The target was the head-to-tail stopper.

Target sequence: MNSSMKAKIAAITAAAEAKGIVAGGRVRLTGTERTGTVKRVEYNDIRVIWDEGSRQHPSITATWTGLHRLEPVT

Starting antibody Fv, with each chain numbered sequentially: VH: EVQLVESGAEVKKPGSSVKVSCMASGGTISNYFFSWVRQAPGQGLEWMGGIILIRGIINYAQKFQGRVTITADASTSTVYMELSSLRSEDTAVYYCARGLEIIDGLYYRDNNNVWGQGTTVTVSS VL: QSALTQPASLSGSPGQSITISCSGSSSDDDDVDDVSWYQQHPGKAPKLIIYDVSRRPSGVSDRLSGSKSGTTASLTISGLQAEDEADYYCSSYVYGHILVFGGGTKLTVL

Predicted complex (target, then binder):
């Protein structure tokens, strides 16, 4: 992993932590009742393992999304 | 059904550049992950880079960083790949591929289910 | 050299099951977290047969299945048929948004 990628991962990790979103933490997709668990943070996005699949892909529970689409669940 | 139609075969000299186009006929490009993948004769698949236009995300394989440029034009539903400073080892078939639709900002990586027919680029003196 | 290691060739007889391995180069299982598999017949573009480790696209036979354990993803083809003779590639994202293909496996049906 090159230094530019490390810096970008560190920046998004810090932003996520500031929002209360960490690996293993519970999250909700903003504006919905859809909840899941953060698997990890990478370069530009966050991998989430959702409790249920979507209507379009009901059997797929893992996706990537931007931090702005996530809010913490307590 | 969407089809990805790539531009025609090219014969190039070492040191020149090639620009390959990939038009999504019967579909759009903004909400999809697009990849460029090449395959040299008798060799395996090699990812060059990818683009998600609606997210403004462009990524290149480290091997091609500095030589490859991927662009897109939503008004013509076309994705482009330009490879500069061509060498004989760049002789290959160049594929474009499209993934599943991005819905609600959620996406799946590495799910290229629609492929272009491939563009043969031959680099020789 | 690919960061994803596949056997160069495998063979099987009609009706047998075969498994193609795809091993990450690190001890971290993130290399195979969202692995895809592609099938390629001679002269054709690759076809997606498995994504997100185990998901089949519409139109792909349930004889093909994917799984992972540790740093290794696996593609299993049961009830081997002549049309399964092809090249098979695994792929995964590593280091953020860098996609890597395995070296490929030539499957022969004898």
């Amino acid at each position: 992993m090159n230094s530019s990628m490390k810096a970008k991962i560190a920046a998004i990790t810090a932003a996520a932590e500031a929002k209360g979103i960490v690996a293993g933490g519970r999250v909700r997709l903003t504006g919905t009742e859809r909840t899941g668990t953060v698997k990890r943070v990478e370069y530009n996005d966050i991998r989430v393992i959702w409790d249920e699949g979507s209507r379009q892909h009901p059997s797929i529970t893992a996706t990537w999304t931007g931090l702005h689409r996530l809010e913490p669940v307590t | 059904e969407v089809q990805l139609v790539e531009s025609g075969a090219e014969v190039k000299k070492p040191g020149s550049s090639v620009k390959v186009s990939c038009m999504a006929s019967g579909g759009t490009i903004s909400n999809y992950f697009f990849s460029w993948v090449r395959q040299a004769p008798g060799q395996g698949l090699e990812w060059m880079g990818g683009i998600i236009l609606i997210r403004g995300i462009i990524n290149y394989a480290q091997k091609f960083q500095g030589r490859v440029t991927i662009t897109a034009d939503a008004s013509t539903s076309t994705v482009y790949m330009e490879l500069s400073s061509l060498r004989s080892e760049d002789t290959a078939v160049y594929y474009c591929a499209r993934g599943l639709e991005i819905i609600d900002g959620l996406y799946y990586r590495d799910n290229n289910n629609v492929w272009g027919q491939g563009t043969t680029v031959t680099v020789s003196s | 050299q690919s960061a994803l290691t596949q056997p160069a060739s495998l063979s099987g007889s009609p009706g047998q099951s075969i498994t193609i391995s795809c091993s990450g180069s690190s001890s971290d299982d993130d290399d195979v977290d969202d692995v895809s598999w592609y099938q390629q017949h001679p002269g054709k573009a690759p076809k997606l047969i498995i994504y997100d480790v185990s998901r089949r696209p519409s139109g792909v036979s349930d004889r093909l299945s994917g799984s992972k354990s540790g740093t290794t993803a696996s593609l299993t083809i049961s009830g081997l048929q002549a049309e399964d003779e092809a090249d098979y590639y695994c792929s995964s994202y590593v280091y953020g948004h860098i996609l890597v293909f395995g070296g490929g496996t030539k499957l022969t049906v004898l």

All structures here were modelled, and whether a replacement helped, hurt or left binding unchanged was decided by computation, not measurement.

## Trial 1

With light-chain Arg55Asn and Tyr95Arg, predicted affinity was higher than for the starting design. Asn55 stayed against target Ile60 but lacked the arginine's hydrogen bond to the target Ser59 backbone. In CDR-L3, Tyr95 had touched target Met1 and Met5, whereas Arg95 touched only Met1. Light-chain Asp34 also lost its salt bridge to target Arg47. These losses did not explain the gain, but both replacements were carried forward.

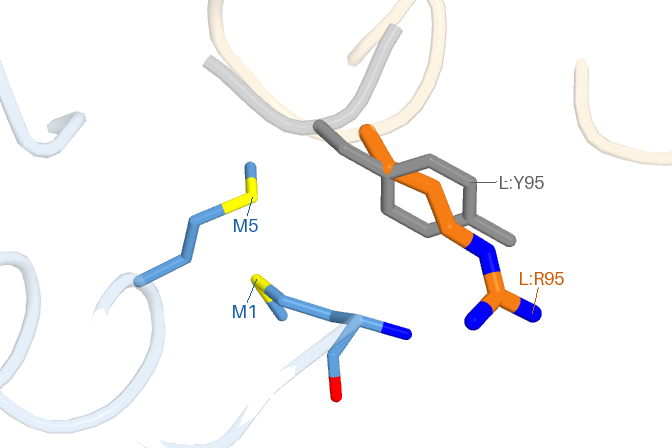
Light-chain Tyr95Arg beside target Met1 and Met5, with the old side chain gray, the new one orange and target residues blue. Throughout, dashed lines are the polar contacts of just the one model drawn; the text goes by what most predictions agree on, which may be fewer bonds.

## Trial 2

Heavy-chain Ile57Asn and Asp104Gln were predicted to impair binding relative to the best design so far. The small, polar Asn57 gave up isoleucine's contact with target Asn44. Gln104 only grazed target Leu29 and Arg69, losing the backbone hydrogen bond to Arg69. New contacts elsewhere, including a backbone hydrogen bond from light-chain Gly96 to target Glu42, apparently did not compensate, and the pair was dropped.

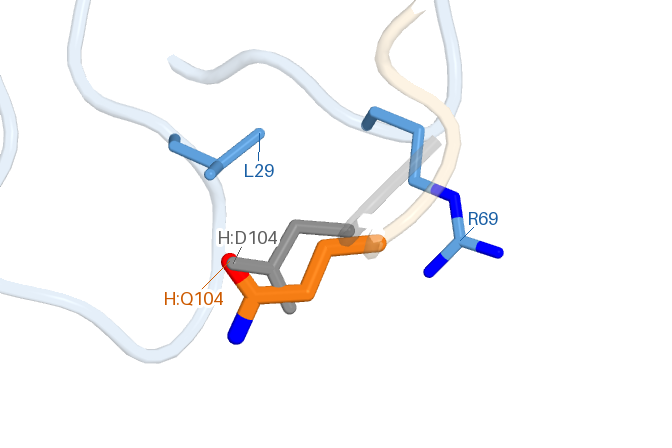
Heavy-chain Asp104Gln with target Leu29 and Arg69.

## Trial 3

The predicted effect of light-chain Asp33Glu and Tyr93Asp was positive. Glu33 kept the salt bridges to target Arg40 and Arg47, though not Lys39. Tyr93 had made no lasting contact, but Asp93 paired with target Arg47 and both touched and hydrogen-bonded to target Trp64. An extra carboxylate plausibly suited this basic patch, even though light-chain Asp52 lost target Arg47 and light-chain Asn55 left target Ile60. Both replacements were kept.

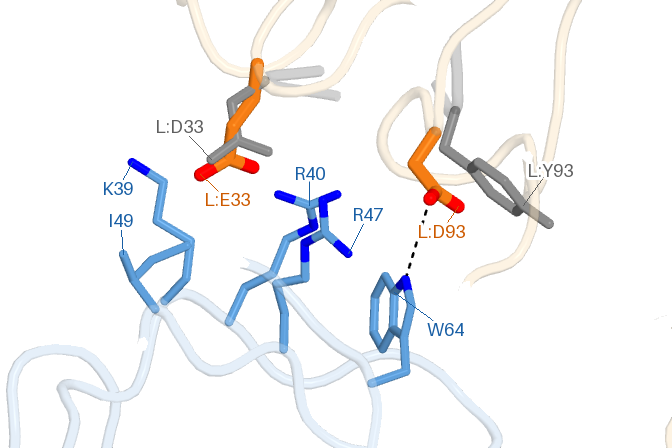
Light-chain Asp33Glu and Tyr93Asp with target Lys39, Arg40, Arg47, Ile49 and Trp64, the old binder overlaid on the new pose.

## Trial 4

Heavy-chain Gly105Ser with light-chain Arg95Tyr gave much lower predicted affinity, and neither was kept. Ser105 lost glycine's backbone hydrogen bond to target Thr65, and neighboring heavy-chain Leu106 lost target Thr63. Tyr95 left target Arg40, where the arginine had been resting, regained target Met1 and Met5, and formed a backbone hydrogen bond with target Tyr43. Those gains hinted that the trouble lay in CDR-H3, though the replacements were not separated.

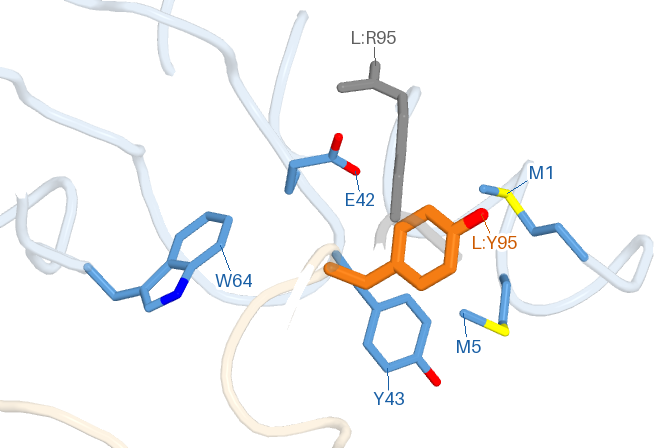
Light-chain Arg95Tyr with target Met1, Met5, Glu42, Tyr43 and Trp64, the old binder overlaid on the new pose.

## Trial 5

For heavy-chain Leu106Gly and light-chain Glu33Asp, the predicted effect was negative. Leu106 had nestled against target Leu29, Trp50, Thr63 and Thr65, a surface that glycine had no side chain to cover. The shorter Asp33 lost the salt bridges to target Arg40 and Arg47. Since aspartate had formed them in earlier designs, lost hydrophobic packing seemed a likelier cause than acid length alone. Both were discarded.

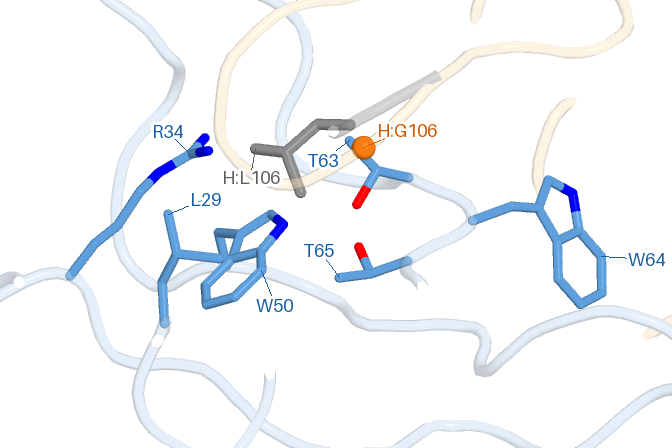
Heavy-chain Leu106Gly with target Leu29, Arg34, Trp50, Thr63, Trp64 and Thr65.

## Trial 6

Heavy-chain Tyr107Lys and Arg109Lys were predicted to impair binding severely and were dropped. Tyr107 had lain against target Asp45 and Trp64, hydrogen-bonding to Asp45 and pairing backbones with Trp64. Lys107 merely brushed target Thr63. Lys109 lost arginine's salt bridge to target Glu42 and its contact with Trp64. Lysine lacks the flat face of a ring or guanidinium group, which may have mattered beside a tryptophan.

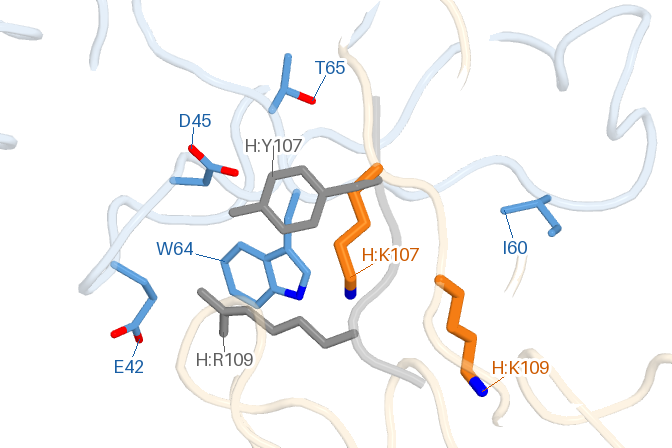
Heavy-chain Tyr107Lys and Arg109Lys with target Glu42, Asp45, Ile60, Trp64 and Thr65.

## Trial 7

Predicted affinity was far lower with heavy-chain Asn59Gly and light-chain Ile98Lys, so neither stayed. Asn59 had hydrogen-bonded to target Asn44, and Ile98 had leaned on target Tyr43. Neither new residue held a contact. Heavy-chain Ile57 also lost target Asn44, and light-chain Glu33 lost its salt bridge to target Arg47. The pair seemed to release the target's Tyr43–Asn44 loop from both chains at once.

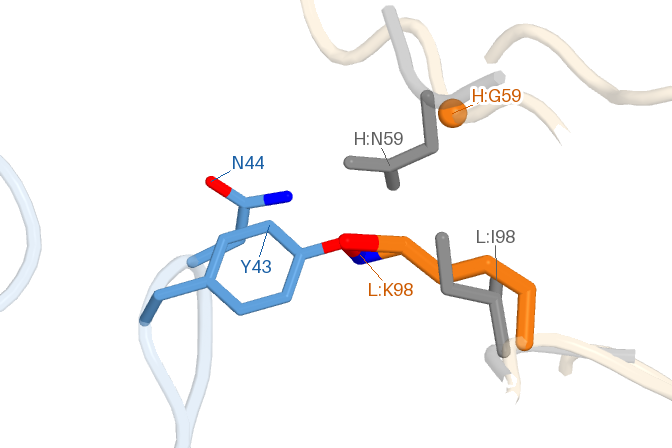
Light-chain Ile98Lys and heavy-chain Asn59Gly with target Tyr43 and Asn44.

## Trial 8

Heavy-chain Arg109Gln and light-chain Asp93Tyr had a strongly negative predicted effect and were discarded. Gln109 kept neither the salt bridge to target Glu42 nor the contact with target Trp64. Tyr93 touched Trp64 but lost the hydrogen bond to it and the salt bridge to target Arg47. Stripping these interactions from around the tryptophan probably outweighed a new backbone hydrogen bond between heavy-chain Gly105 and target Gly66.

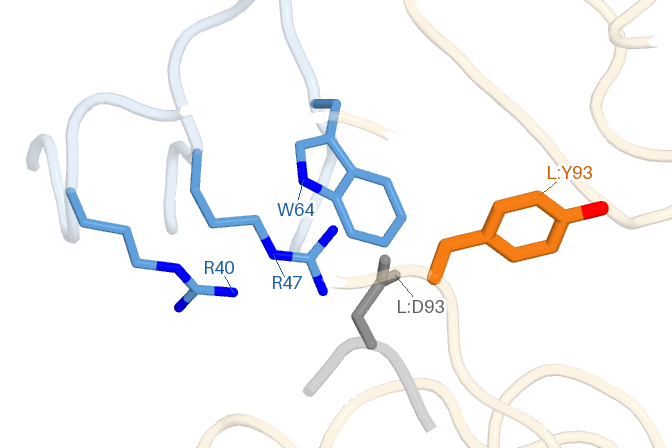
Light-chain Asp93Tyr with target Arg40, Arg47 and Trp64.

## Trial 9

Heavy-chain Tyr108Arg and light-chain Asp31Phe were predicted to improve binding. Arg108 gave up tyrosine's contact with target His57, stayed against target Ile60 and Thr63, and added a hydrogen bond to the target Ala62 backbone. Arginine can pack with its stem while donating hydrogen bonds at its tip, which may have suited this strand. Light-chain position 31 had no stable contact before or after, though an indirect contribution remained possible. Both joined the best design so far.

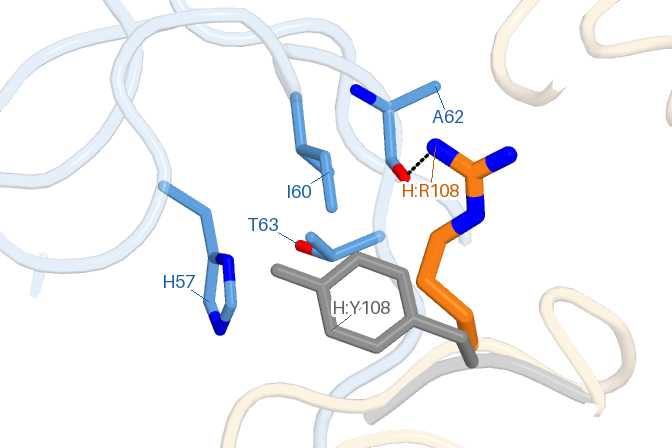
Heavy-chain Tyr108Arg with target His57, Ile60, Ala62 and Thr63.

## Trial 10

With heavy-chain Leu100Arg and light-chain Gly96His, predicted affinity was much lower, and the pair was dropped. Leu100 had rested against target His57, and the Gly96 backbone had hydrogen-bonded to target Glu42. The variant could not be placed reliably on the target, so its contacts were unknown. An added charge at the former site or bulk at the latter could have been responsible.

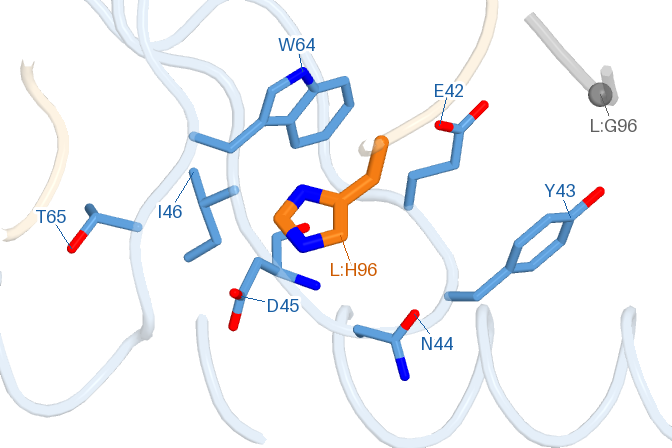
Light-chain Gly96His with target Glu42, Tyr43, Asn44, Asp45, Ile46, Trp64 and Thr65, the variant overlaid on the earlier design's pose.

## Trial 11

Heavy-chain Gly105Asn and light-chain Arg95Gln were predicted to impair binding greatly, and neither was retained. Asn105 preserved the backbone hydrogen bond to target Thr65 and added contact with target Arg69. Gln95 stayed against target Arg40 without the like-charge pairing. The contacts thus offered no explanation. Glycine's backbone freedom might have mattered, but this trial and trial 4 both also removed light-chain Arg95.

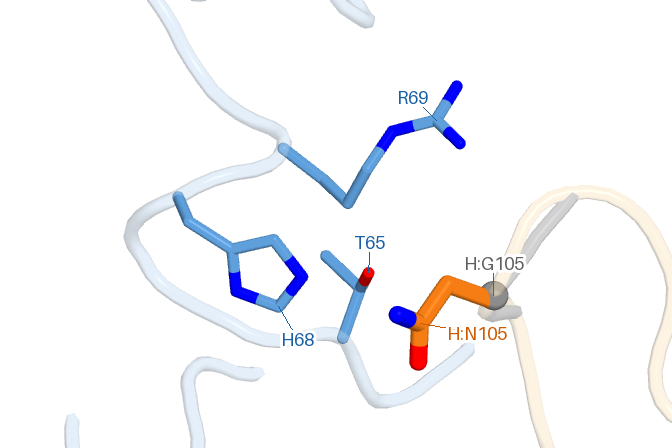
Heavy-chain Gly105Asn with target Thr65, His68 and Arg69.

## Trial 12

The predicted effect of light-chain Asp52Gly and Arg95Trp was strongly negative, and both were set aside. Asp52 had only skimmed target Ser59, Ile60 and Thr61, and glycine made no lasting contact. Trp95 lay against target Arg40 and Glu42, but the binder shifted, and light-chain Asp93 lost its bonds to target Arg47 and Trp64. The bulky ring may have been accommodated at the expense of nearby polar contacts.

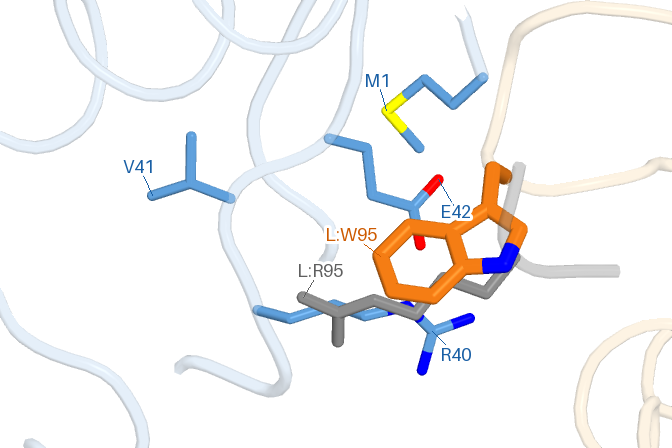
Light-chain Arg95Trp with target Met1, Arg40, Val41 and Glu42.

## Trial 13

Heavy-chain Leu100Met and Leu106Phe left predicted affinity far lower and were not kept. The leucines had covered target His57 and the target's Leu29–Trp50 patch, respectively. No dependable pose emerged for the variant. Both new side chains were hydrophobic, suggesting that shape mattered as well, although either replacement could have caused the decline.

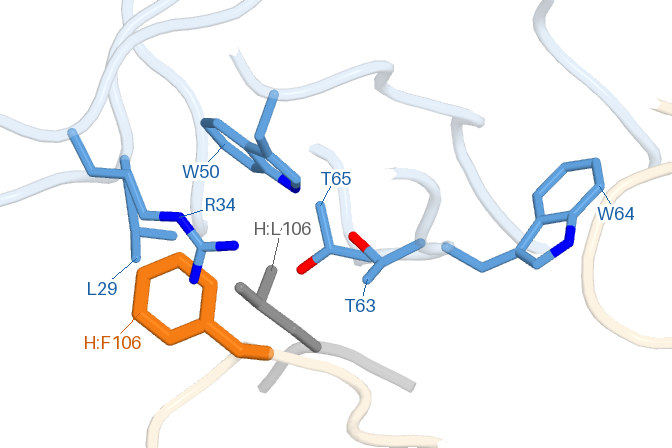
Heavy-chain Leu106Phe with target Leu29, Arg34, Trp50, Thr63, Trp64 and Thr65, the variant overlaid on the earlier design's pose.

## Trial 14

Light-chain Asp52Gly and Arg95Asp were predicted to impair binding and were dropped. Gly52 again held no contact. Asp95 traded proximity to target Arg40 for another like-charge neighbor, target Glu42. Light-chain Gly96 lost its hydrogen bond to Glu42, and light-chain Asp93 lost its salt bridge to target Arg47. Because trial 12 shared Asp52Gly, the milder decline here suggested that aspartate was less disruptive than tryptophan at position 95.

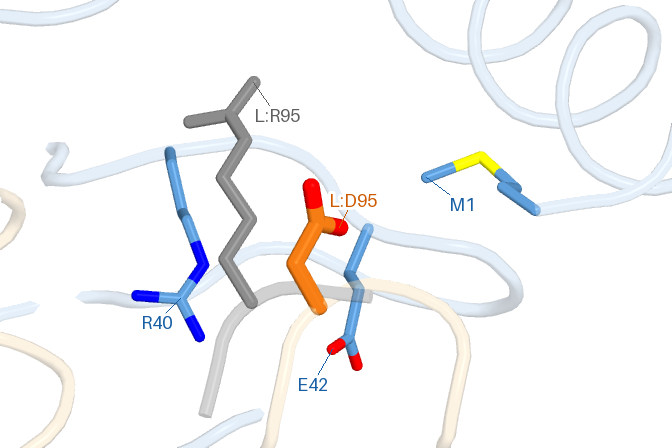
Light-chain Arg95Asp with target Met1, Arg40 and Glu42.

## Trial 15

For heavy-chain Ile103Phe and Tyr107Phe, predicted affinity was much lower, so both were discarded. Ile103 had sat against target Gln56, and Tyr107 against target Asp45 and Trp64. The variant's placement was too uncertain to read contacts from. Phenylalanine lacks the hydroxyl that probably bonded to Asp45, but extra bulk at position 103 was also a possible cause.

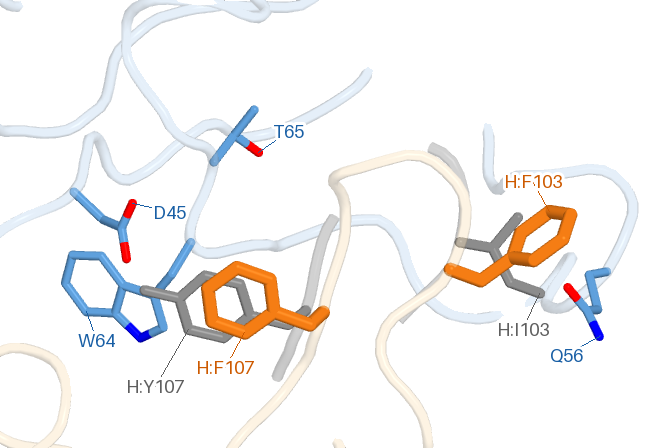
Heavy-chain Tyr107Phe and Ile103Phe with target Asp45, Gln56, Trp64 and Thr65.

## Trial 16

Heavy-chain Arg108Lys and light-chain Asn55Ala had a large negative predicted effect, and neither was carried forward. Lys108 abandoned target Ile60, Ala62 and Thr63 for a backbone hydrogen bond with target His57. Ala55 lost a faint contact with target Ser59. The binder moved, gaining some contacts but separating heavy-chain Leu100, Ile103 and Gly105 from target His57, Gln56 and Thr65, respectively. Positive charge alone seemed insufficient at position 108, where tyrosine and arginine had both packed against the target.

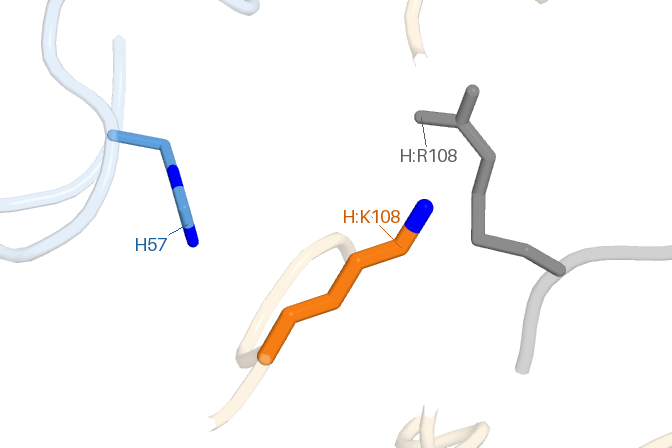
Heavy-chain Arg108Lys with target His57, the old binder overlaid on the new pose.

## Trial 17

With heavy-chain Ile57Leu and Asn113Asp, predicted affinity was higher, and both were kept. Leu57 preserved the contact with target Asn44, while position 113 had no stable contact in either form. Heavy-chain Arg55, Gln62 and Asp104 gained contacts with target His68, Asn2 and Leu29, respectively. Meanwhile, heavy-chain Arg109 and light-chain Asp93 lost their salt bridges, and light-chain Arg95 stopped resting on target Arg40. The benefit may have come from a subtle resettling of the interface.

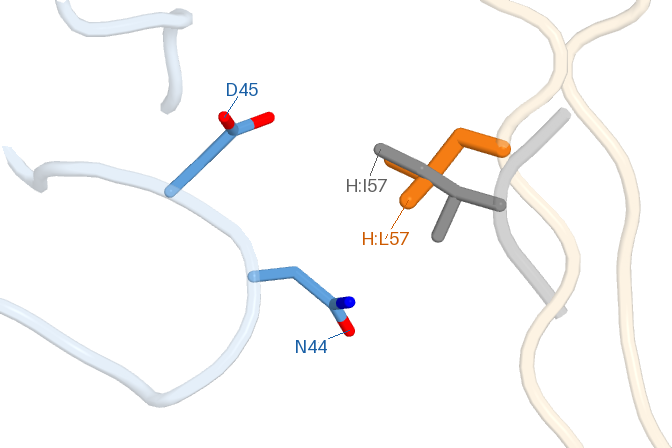
Heavy-chain Ile57Leu with target Asn44 and Asp45.

## The resulting design

The best design overall came from trial 17, with a confidently modelled interface and much higher predicted affinity than the start. It carried heavy-chain Ile57Leu, Tyr108Arg and Asn113Asp, plus light-chain Asp31Phe, Asp33Glu, Arg55Asn, Tyr93Asp and Tyr95Arg.

Final sequence: VH: EVQLVESGAEVKKPGSSVKVSCMASGGTISNYFFSWVRQAPGQGLEWMGGIILIRGLINYAQKFQGRVTITADASTSTVYMELSSLRSEDTAVYYCARGLEIIDGLYRRDNNDVWGQGTTVTVSS VL: QSALTQPASLSGSPGQSITISCSGSSSDDDFVEDVSWYQQHPGKAPKLIIYDVSNRPSGVSDRLSGSKSGTTASLTISGLQAEDEADYYCSSDVRGHILVFGGGTKLTVL

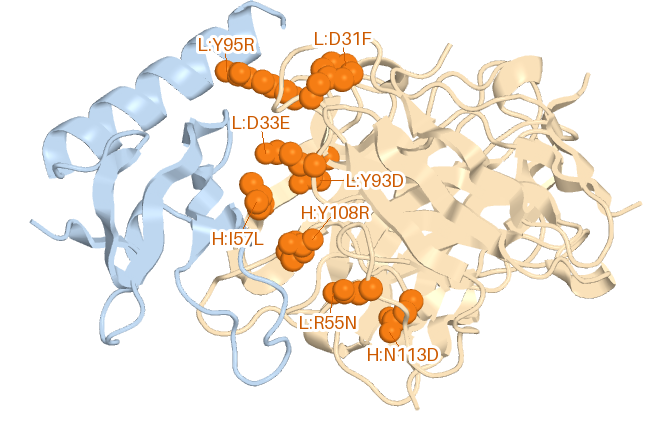
The whole final complex, with the target pale blue, the binder pale orange and side chains that differ from the start as orange spheres.

## What the predictions favor

Replacements always came in pairs, so preferences at single positions are inferences. The predictions favor a CDR-H3 fitted closely to the target's Ala62–Thr65 strand. On the heavy chain, that means glycine at 105, leucine at 106 against target Leu29 and Trp50, tyrosine at 107 against target Asp45 and Trp64, and arginines at 108 and 109 against target Ile60 and Trp64, respectively. Heavy-chain Leu100 and Ile103 cover target His57 and Gln56.

On the light chain, they favor acids at 30, 33 and 34 facing target Lys39, Arg40 and Arg47, and aspartate at 93 hydrogen-bonding to target Trp64. Light-chain Arg95 featured in every improved design despite its like-charged neighbor. The target's Tyr43–Asn44 loop appears to suit aliphatic side chains at light-chain 98 and heavy-chain 57.

The predictions argue against removing or enlarging the aliphatic side chains of CDR-H3, adding side chains at heavy-chain Gly105 or light-chain Gly96, and treating lysine as interchangeable with arginine. Individual salt bridges were lost even in improved designs, so preserving the close fit of CDR-H3 looks more important than retaining every charge pair.